Interviewer: What is the target, and what are the two chains at the outset?

Designer: It is an SMI1/KNR4 family protein from Lachnospiraceae, and the sequence shown may be just one domain of it. The binder is a nanobody, a single antibody domain that reaches its target mainly through three loops, CDR1, CDR2 and CDR3. Residues are numbered sequentially along each chain, not by an antibody scheme.

Interviewer: Here are both sequences.

Target: MSIEWKYKIDLVDGAIANVSNKYGVKIPEDLVKLLEKANGATPSKTKFMVKVDEKLLGAILSFNPEEREADSFDTAMMMNFDKNILPFGIDPFGNYICYNVNSGHIVFFDHEENATIDIAENLKDFINMLYE

Starting nanobody: EVQLVESGGGLVQAGGFLRLSCELRGSTIGRYALAWFRQAPGKEREFVAGMVLVTYYAEFVKGRFTISRDNAKSTVYLQMSSLKPEDTAIYFCARSRGFKLSSSEESYYYWGRGTQVTVSS

Co-folded model of the target and the binder:
């Protein structure tokens, strides 16, 4: 059973370049490919385990400028993440799922603890661990 | 063009029940946090209940109210039971911009006109 992405908001032309210039970051190529099919979208499988804790992926952030119909990368970047941490997903509680561009790992950012927890070794493994 | 239309309010005796409905026209509901707020005369608007993947209730309604939704009808519901005179208010439904569930009204961009609930003693 492959994951389905509902309610995608098409990336506007130049959205990735705009984000890269605005924040001085490079968006990893595998993340760009995910955004091409899932920008702003909700997954058909939302749950994943971090050790014994069940966590949620509610939606992929929208990387479009001035986004008004989804949670956005621009809003998430207000959290002052470390330079190497790119948020790309959100849960219902305001926590973020992030890409560590140095390690390639996917990490969970707990906004209450202001701390990251390792989830997966890469984006593909993260997507494959999602369940209903 | 997003429009939220509440219905189901009315006069009910204490201990009674009501089911409020809110139809969202011009919008899907599956990707948004949806909430009910209420405003009693002379008081500020306050959060009642909200949902997206999870549900959250204000403490003063816990165990008495249930929020639910029907994605195919683009409709959110508030089932109210064990009603008290203190529940008398105009009830508003609201849709957020995204997936984050919040008790703050500032997180909700679209609002209905409200439906009156009056609970007599």
């Amino acid at each position: 059973m492959s994951i389905e992405w509902k309610y995608k908001i098409d990336l506007v032309d130049g959205a990735i370049a705009n984000v890269s210039n605005k924040y001085g970051v490079k968006i990893p190529e595998d993340l760009v490919k995910l955004l091409e099919k899932a920008n702003g979208a909700t997954p058909s499988k939302t749950k994943f385990m971090v050790k014994v804790d069940e966590k949620l992926l509610g939606a992929i952030l929208s990387f479009n400028p001035e986004e008004r119909e989804a949670d956005s990368f621009d809003t998430a970047m207000m959290m002052n993440f470390d330079k190497n941490i790119l948020p790309f997903g959100i849960d219902p509680f305001g926590n973020y799922i992030c890409y560590n561009v140095n390690s390639g790992h996917i990490v969970f950012f707990d906004h209450e603890e202001n701390a990251t927890i390792d989830i997966a070794e890469n984006l593909k493994d993260f997507i494959n661990m999602l369940y209903e | 063009e997003v429009q939220l239309v509440e219905s189901g309010g009315g006069l009910v005796q204490a201990g009674g029940f009501l089911r409020l409905s809110c139809e969202l026209r011009g919008s899907t509901i599956g990707r948004y946090a949806l909430a009910w707020f209420r405003q009693a005369p002379g008081k500020e608007r306050e959060f009642v209940a909200g949902m997206v993947l999870v549900t959250y209730y204000a403490e003063f309604v816990k165990g008495r109210f249930t929020i639910s939704r029907d994605n195919a009808k683009s409709t959110v519901y508030l089932q109210m039971s064990s009603l008290k005179p203190e529940d008398t208010a105009i009830y508003f439904c609201a849709r957020s911009r995204g997936f984050k569930l919040s008790s703050s009204e500032e997180s909700y961009y679209y609002w209905g006109r409200g439906t009156q609930v009056t609970v007599s003693s």

Interviewer: What does the binding site look like?

Designer: It is a mixed surface. Target strands contribute Thr46, Leu56, Gly58, Ile90, Asp91 and Gly94, and nearby loops add Tyr7, Thr42, Arg68, Glu69, Ala70, Asp71, Pro92 and Phe93. So there are greasy patches beside charged ones. In the starting model, the binder's CDR2 lies against Leu56, Pro92 and Phe93, its Arg95 forms a salt bridge with target Glu69, and its Phe99 sits among Thr42, Gly58, Ala59 and Pro92.

Interviewer: How solid is the evidence?

Designer: The structures are models, and every verdict on binding is a computed estimate of interface quality that no experiment has tested.

Interviewer: The first step is V54I, in CDR2. What does one extra carbon do?

Designer: Predicted binding is unchanged, so the parent sequence keeps Val54. Both side chains pack against target Pro92 and Phe93. Valine and isoleucine are both branched and greasy, which probably explains why they are interchangeable here. Binder Thr28 loses its contact with Tyr7 in this model, with no visible cost.

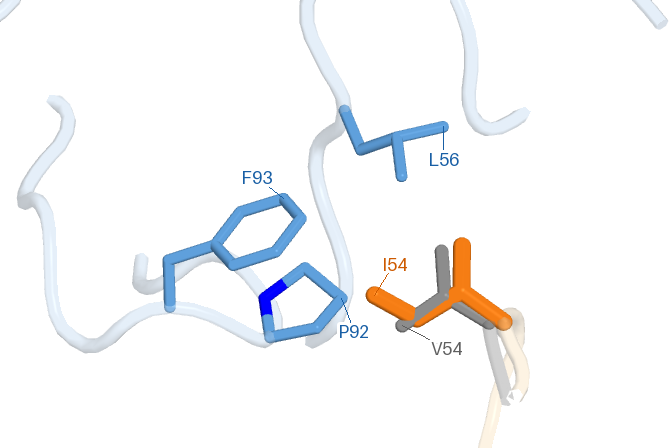
V54I in close-up, with the old side chain in gray, the new one in orange and target residues Leu56, Pro92 and Phe93 in blue. Throughout, dashed lines are the polar contacts of just the one model drawn; only those that persist from model to model count as bonds in the text.

Interviewer: Next is F99I, in CDR3. A large aromatic ring gives way to a smaller aliphatic chain. How does it fare?

Designer: The modelled interface improves, and Ile99 enters the parent sequence. Phe99 packs on target Thr42, Gly58, Ala59 and Pro92. Ile99 lets go of Thr42 and Pro92, keeps Gly58 and Ala59, and gains Ile90. The hydrogen bond from the binder's own backbone at this position to Asp71 survives. A plausible reading is that a compact aliphatic chain suits the surface around Ile90 better than a flat ring does.

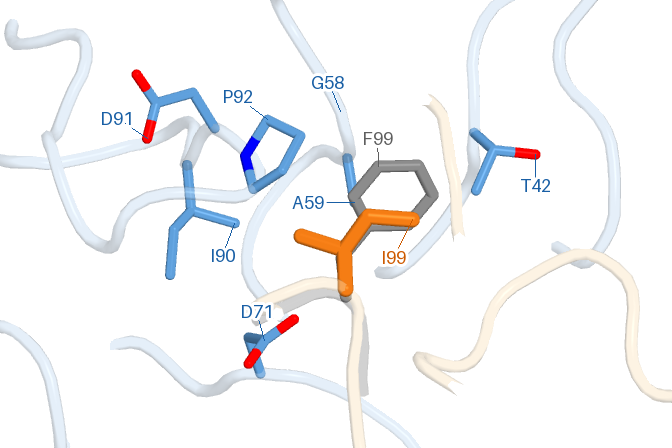
F99I in close-up, with target residues Thr42, Gly58, Ala59, Asp71, Ile90, Asp91 and Pro92.

Interviewer: Then I99Y brings a ring back to the same position, this time with a hydroxyl group.

Designer: That mutation is predicted to be damaging, and the parent sequence keeps Ile99. Tyr99 regains Thr42 and still touches Gly58 and Ala59, but it loses Ile90. The backbone hydrogen bond to Asp71 is again intact, so it can't account for the difference. Phenylalanine and tyrosine both miss Ile90 in these models, which fits the idea that an aromatic ring is the poorer match.

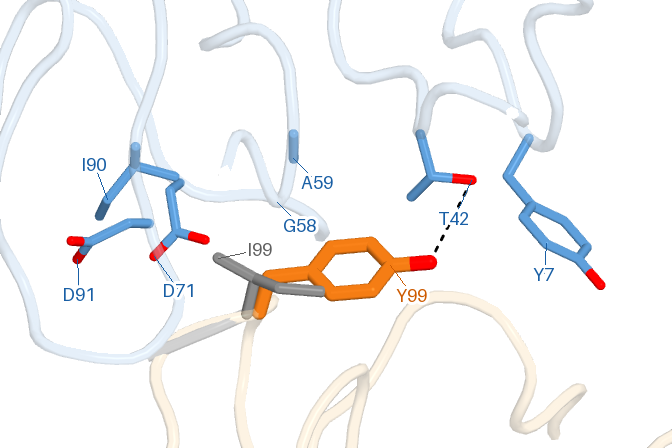
I99Y in close-up, with target residues Tyr7, Thr42, Gly58, Ala59, Asp71, Ile90 and Asp91.

Interviewer: One residue earlier, G98N gives a bare glycine a polar side chain. Does it find a partner?

Designer: It finds one, yet predicted binding is reduced, and Gly98 stays. Asn98 forms a hydrogen bond with target Glu69 and packs on Asp71, where glycine makes only slight contact. Binder Arg97 also gains a salt bridge with Glu69, while Tyr32 loses its hydrogen bond to that residue's side chain. The contact list doesn't explain the decline. One possibility is that the loop needs glycine's flexibility.

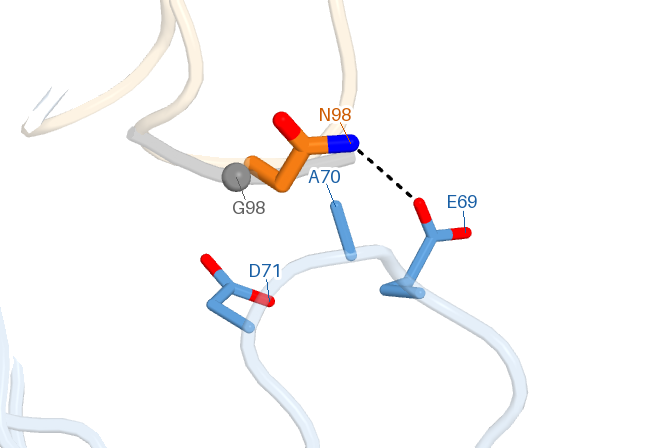
G98N in close-up, with target residues Glu69, Ala70 and Asp71.

Interviewer: V54I comes round again, now with Ile99 in the parent sequence. Does the new background matter?

Designer: Apparently not: the mutation is predicted to be neutral once more, and Val54 remains. In this background Val54 touches target Phe93, and Ile54 touches both Phe93 and Pro92. The added contact brings no predicted gain, so this spot seems content with either branched aliphatic residue.

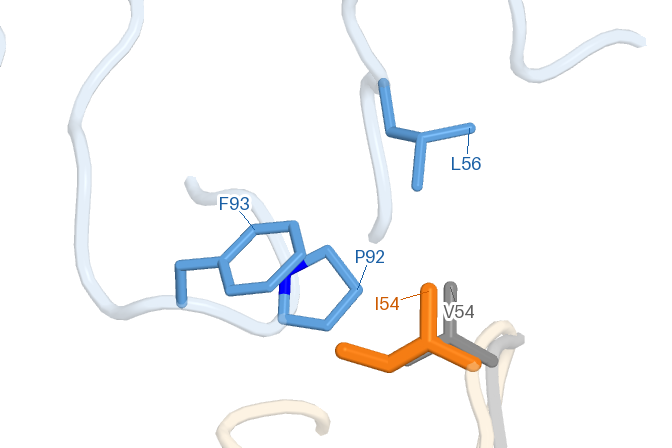
V54I in close-up on the Ile99 background, with target residues Leu56, Pro92 and Phe93.

Interviewer: R97H is next, in CDR3. The arginine there sits near target Arg68, so two positive charges face each other. What if one is softened?

Designer: The change is predicted to be tolerated, without any gain, and the parent sequence keeps Arg97. Histidine removes the close pairing of like charges, and the backbone-to-backbone hydrogen bond with target Ala70 holds. Since that bond doesn't depend on the side chain, the likely inference is that the backbone does the more important work here.

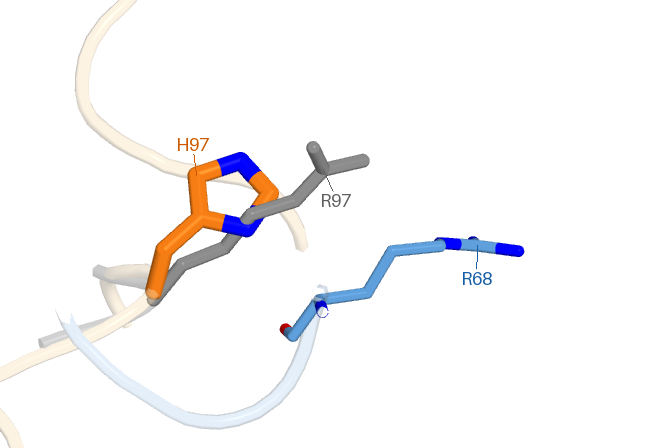
R97H in close-up, with target residue Arg68.

Interviewer: Back to position 99 for I99K, which puts a long, positively charged chain where isoleucine sits.

Designer: This one is predicted to be strongly deleterious, and Ile99 stays. The modelling doesn't settle on a trustworthy placement for the variant, so its contacts can't be read. What is at stake is clear from the parent sequence, where Ile99 packs on Gly58, Ala59 and Ile90. Lysine's charge is probably costly to bury against such a largely nonpolar surface.

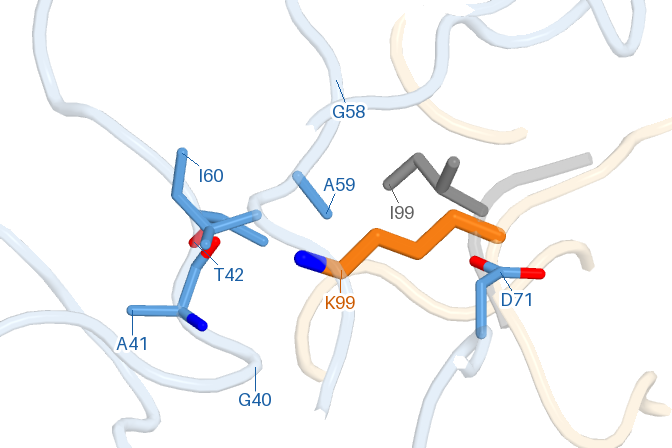
I99K in close-up, laid onto the earlier design's pose, with target residues Gly40, Ala41, Thr42, Gly58, Ala59, Ile60 and Asp71.

Interviewer: Over in CDR1, T28I swaps a small polar residue for a greasy one near target Tyr7. What happens?

Designer: It is predicted to be advantageous, and Ile28 joins the parent sequence. Thr28 has only a glancing contact with Tyr7, whereas Ile28 packs firmly against it. Isoleucine offers more nonpolar surface to the tyrosine ring, which is the likely source of the gain.

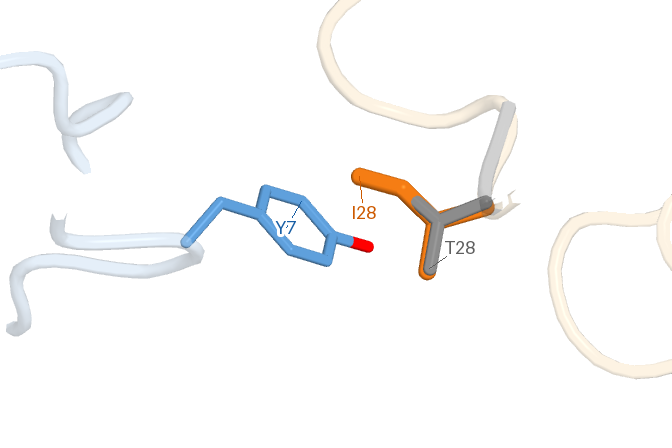
T28I in close-up, with target residue Tyr7.

Interviewer: V52T goes the other way in CDR2, from greasy to polar at nearly the same size.

Designer: Here too the modelled interface improves, and Thr52 is carried forward. Its own contact hardly changes, since valine and threonine both pack on target Pro92. The differences lie elsewhere: binder Arg31 gains Ala70 and loses Tyr7, and Lys100 gains Phe93. Those shifts may contribute, but the contacts don't give a firm reason for the improvement.

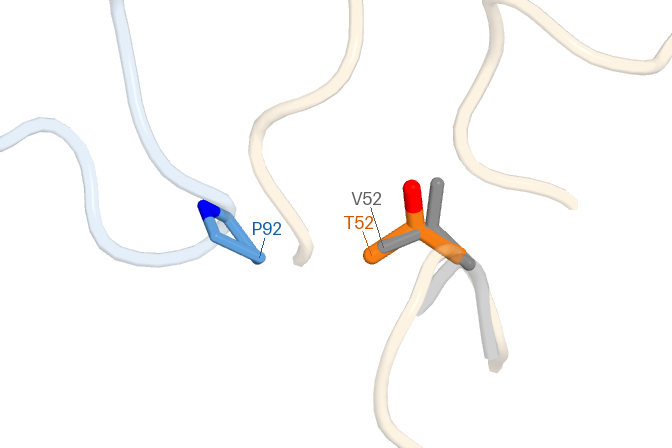
V52T in close-up, with target residue Pro92.

Interviewer: Y32L, in CDR1, replaces a tyrosine beside target Glu69 with leucine. Is bulk enough there?

Designer: No, predicted binding is sharply reduced, and Tyr32 stays. Its side chain hydrogen-bonds to the backbone of Glu69 and packs on that residue. Leu32 can't form such a bond and makes only a faint contact. Neighboring Arg31 is disturbed as well, losing hydrogen bonds to the backbone of Tyr7 and Gly40 while picking up one to Pro43. The loss of tyrosine's hydroxyl group is the simplest explanation.

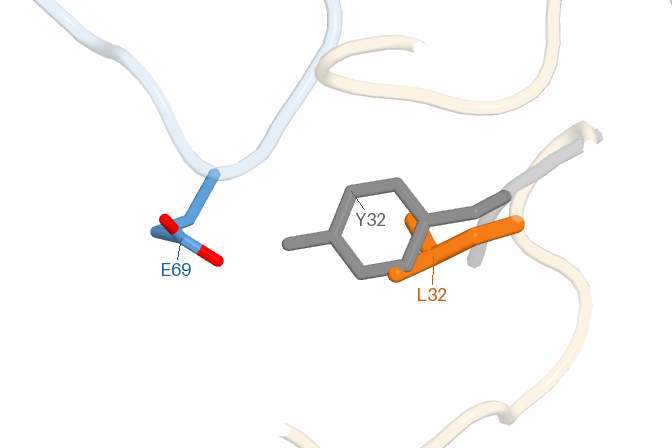
Y32L in close-up, with target residue Glu69.

Interviewer: K100F puts an aromatic ring in CDR3 beside target Phe93. Do the two rings help each other?

Designer: Not in the predictions: the modelled interface deteriorates badly, and Lys100 is kept. Both residues pack on Phe93 and Gly94, so the direct contacts don't explain the result. Around them, binder Ile99 loses Ile90 and Arg31 loses Thr42. Perhaps the bulky ring disturbs its neighbors, though that is only a tentative reading.

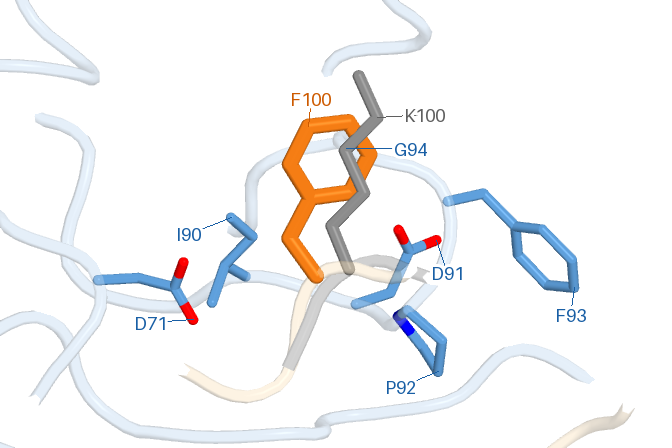
K100F in close-up, with target residues Asp71, Ile90, Asp91, Pro92, Phe93 and Gly94.

Interviewer: R95K keeps the positive charge opposite target Glu69. Is charge alone sufficient?

Designer: It seems not, because the swap is predicted to be highly damaging, and Arg95 remains. Arginine's salt bridge with Glu69 disappears, and Lys95 is left with only a marginal contact. Arginine is larger and can form more hydrogen bonds than lysine, which may be why it holds this acid better. Other contacts also slip, including Arg31 with Ala70 and Leu53 with Leu56.

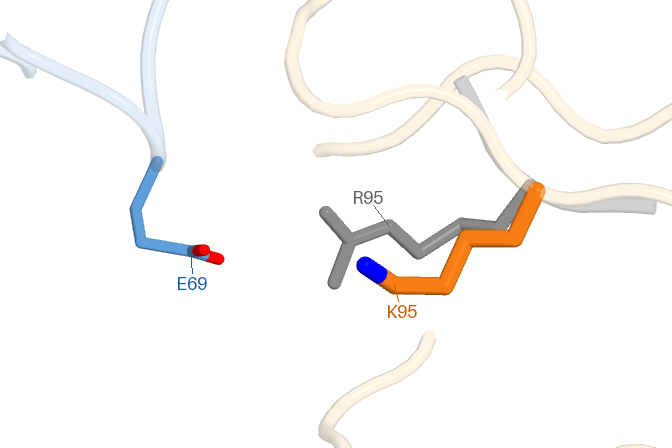
R95K in close-up, with target residue Glu69.

Interviewer: G30R adds a long charged side chain to CDR1, where there is only glycine. Does the extra reach pay off?

Designer: Predicted binding stays level, so the parent sequence keeps Gly30. Arg30 packs on target Tyr7 and Thr42 and hydrogen-bonds to the backbone of Pro43, while Gly30 barely meets the surface. Those gains look real in the model but don't improve the prediction. Perhaps the cost of holding a long, flexible chain in place cancels them.

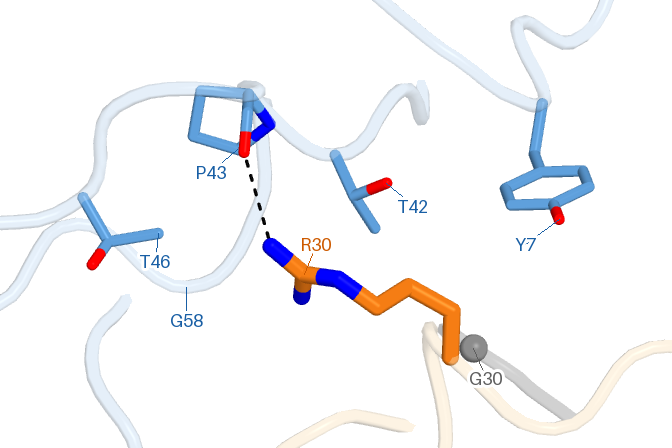
G30R in close-up, with target residues Tyr7, Thr42, Pro43, Thr46 and Gly58.

Interviewer: T52P returns to CDR2 and sets a proline opposite target Pro92.

Designer: The proline is predicted to be severely deleterious, and Thr52 stays. The contact with Pro92 is lost, with no lasting replacement. Arg31 also gives up Gly40 and Ala70, and Leu53 trades Thr46 for Gly58. Proline's rigid ring restricts the backbone, so it may prevent the loop from keeping its shape.

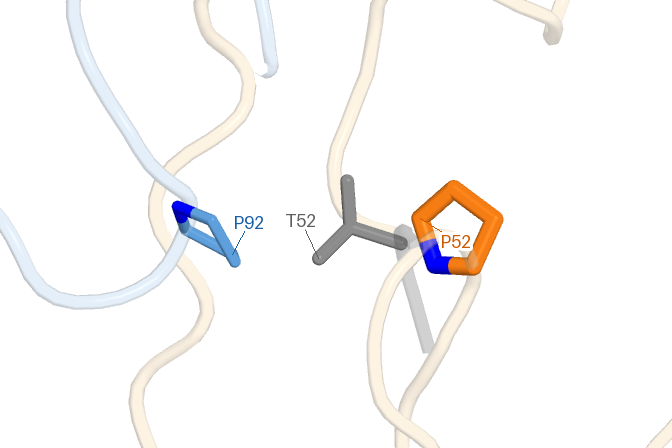
T52P in close-up, with target residue Pro92.

Interviewer: And R95S, which removes the charge opposite Glu69 altogether?

Designer: Predicted binding is reduced, and Arg95 is retained. Serine is short and uncharged, so the salt bridge goes and nothing steady replaces it. Tyr32 gains a hydrogen bond to Glu69, which evidently doesn't compensate. Lysine at this position fares even worse in the predictions, and the contacts don't say why.

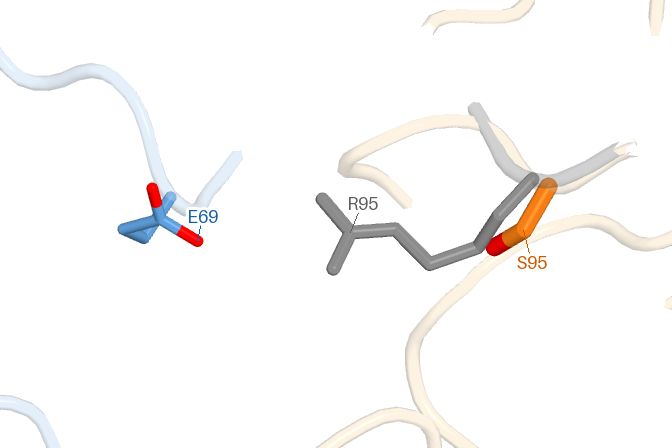
R95S in close-up, with target residue Glu69.

Interviewer: Where does that leave the design?

Designer: That is the final step, so the parent sequence is now the overall best. It carries T28I + V52T + F99I, and its predicted binding is far better than that of the starting nanobody.

Final nanobody: EVQLVESGGGLVQAGGFLRLSCELRGSIIGRYALAWFRQAPGKEREFVAGMTLVTYYAEFVKGRFTISRDNAKSTVYLQMSSLKPEDTAIYFCARSRGIKLSSSEESYYYWGRGTQVTVSS

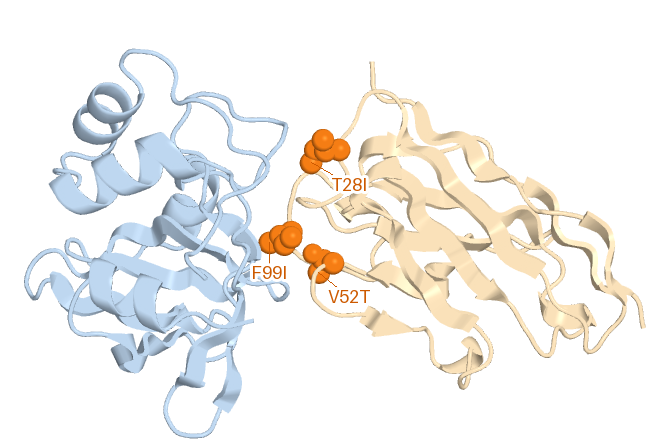
The whole final complex, with the target in pale blue, the binder in pale orange and the side chains that differ from the start as orange spheres.

Interviewer: What, then, does this target want from a binder?

Designer: The predictions favor an anchor on Glu69: arginine at 95 for the salt bridge and tyrosine at 32 for hydrogen bonding. Lysine, serine and leucine are poor substitutes where tried. At 99 they favor a compact aliphatic residue facing Gly58 and Ile90, not a ring or a charge. Position 28 rewards a greasy side chain against Tyr7.

In CDR2, position 52 favors threonine over valine, for reasons that remain unclear, and proline is best avoided. Position 54 accepts valine or isoleucine against Phe93. In CDR3, the predictions favor keeping Gly98 and Lys100, although each is tested against only one alternative. Positions 30 and 97 look permissive. Leu53, Leu101 and Tyr110 also touch the target in the final model, but no mutation tests them. The broader lesson is that an added contact is not automatically a gain: Asn98 and Arg30 both make new ones, and neither improves the prediction.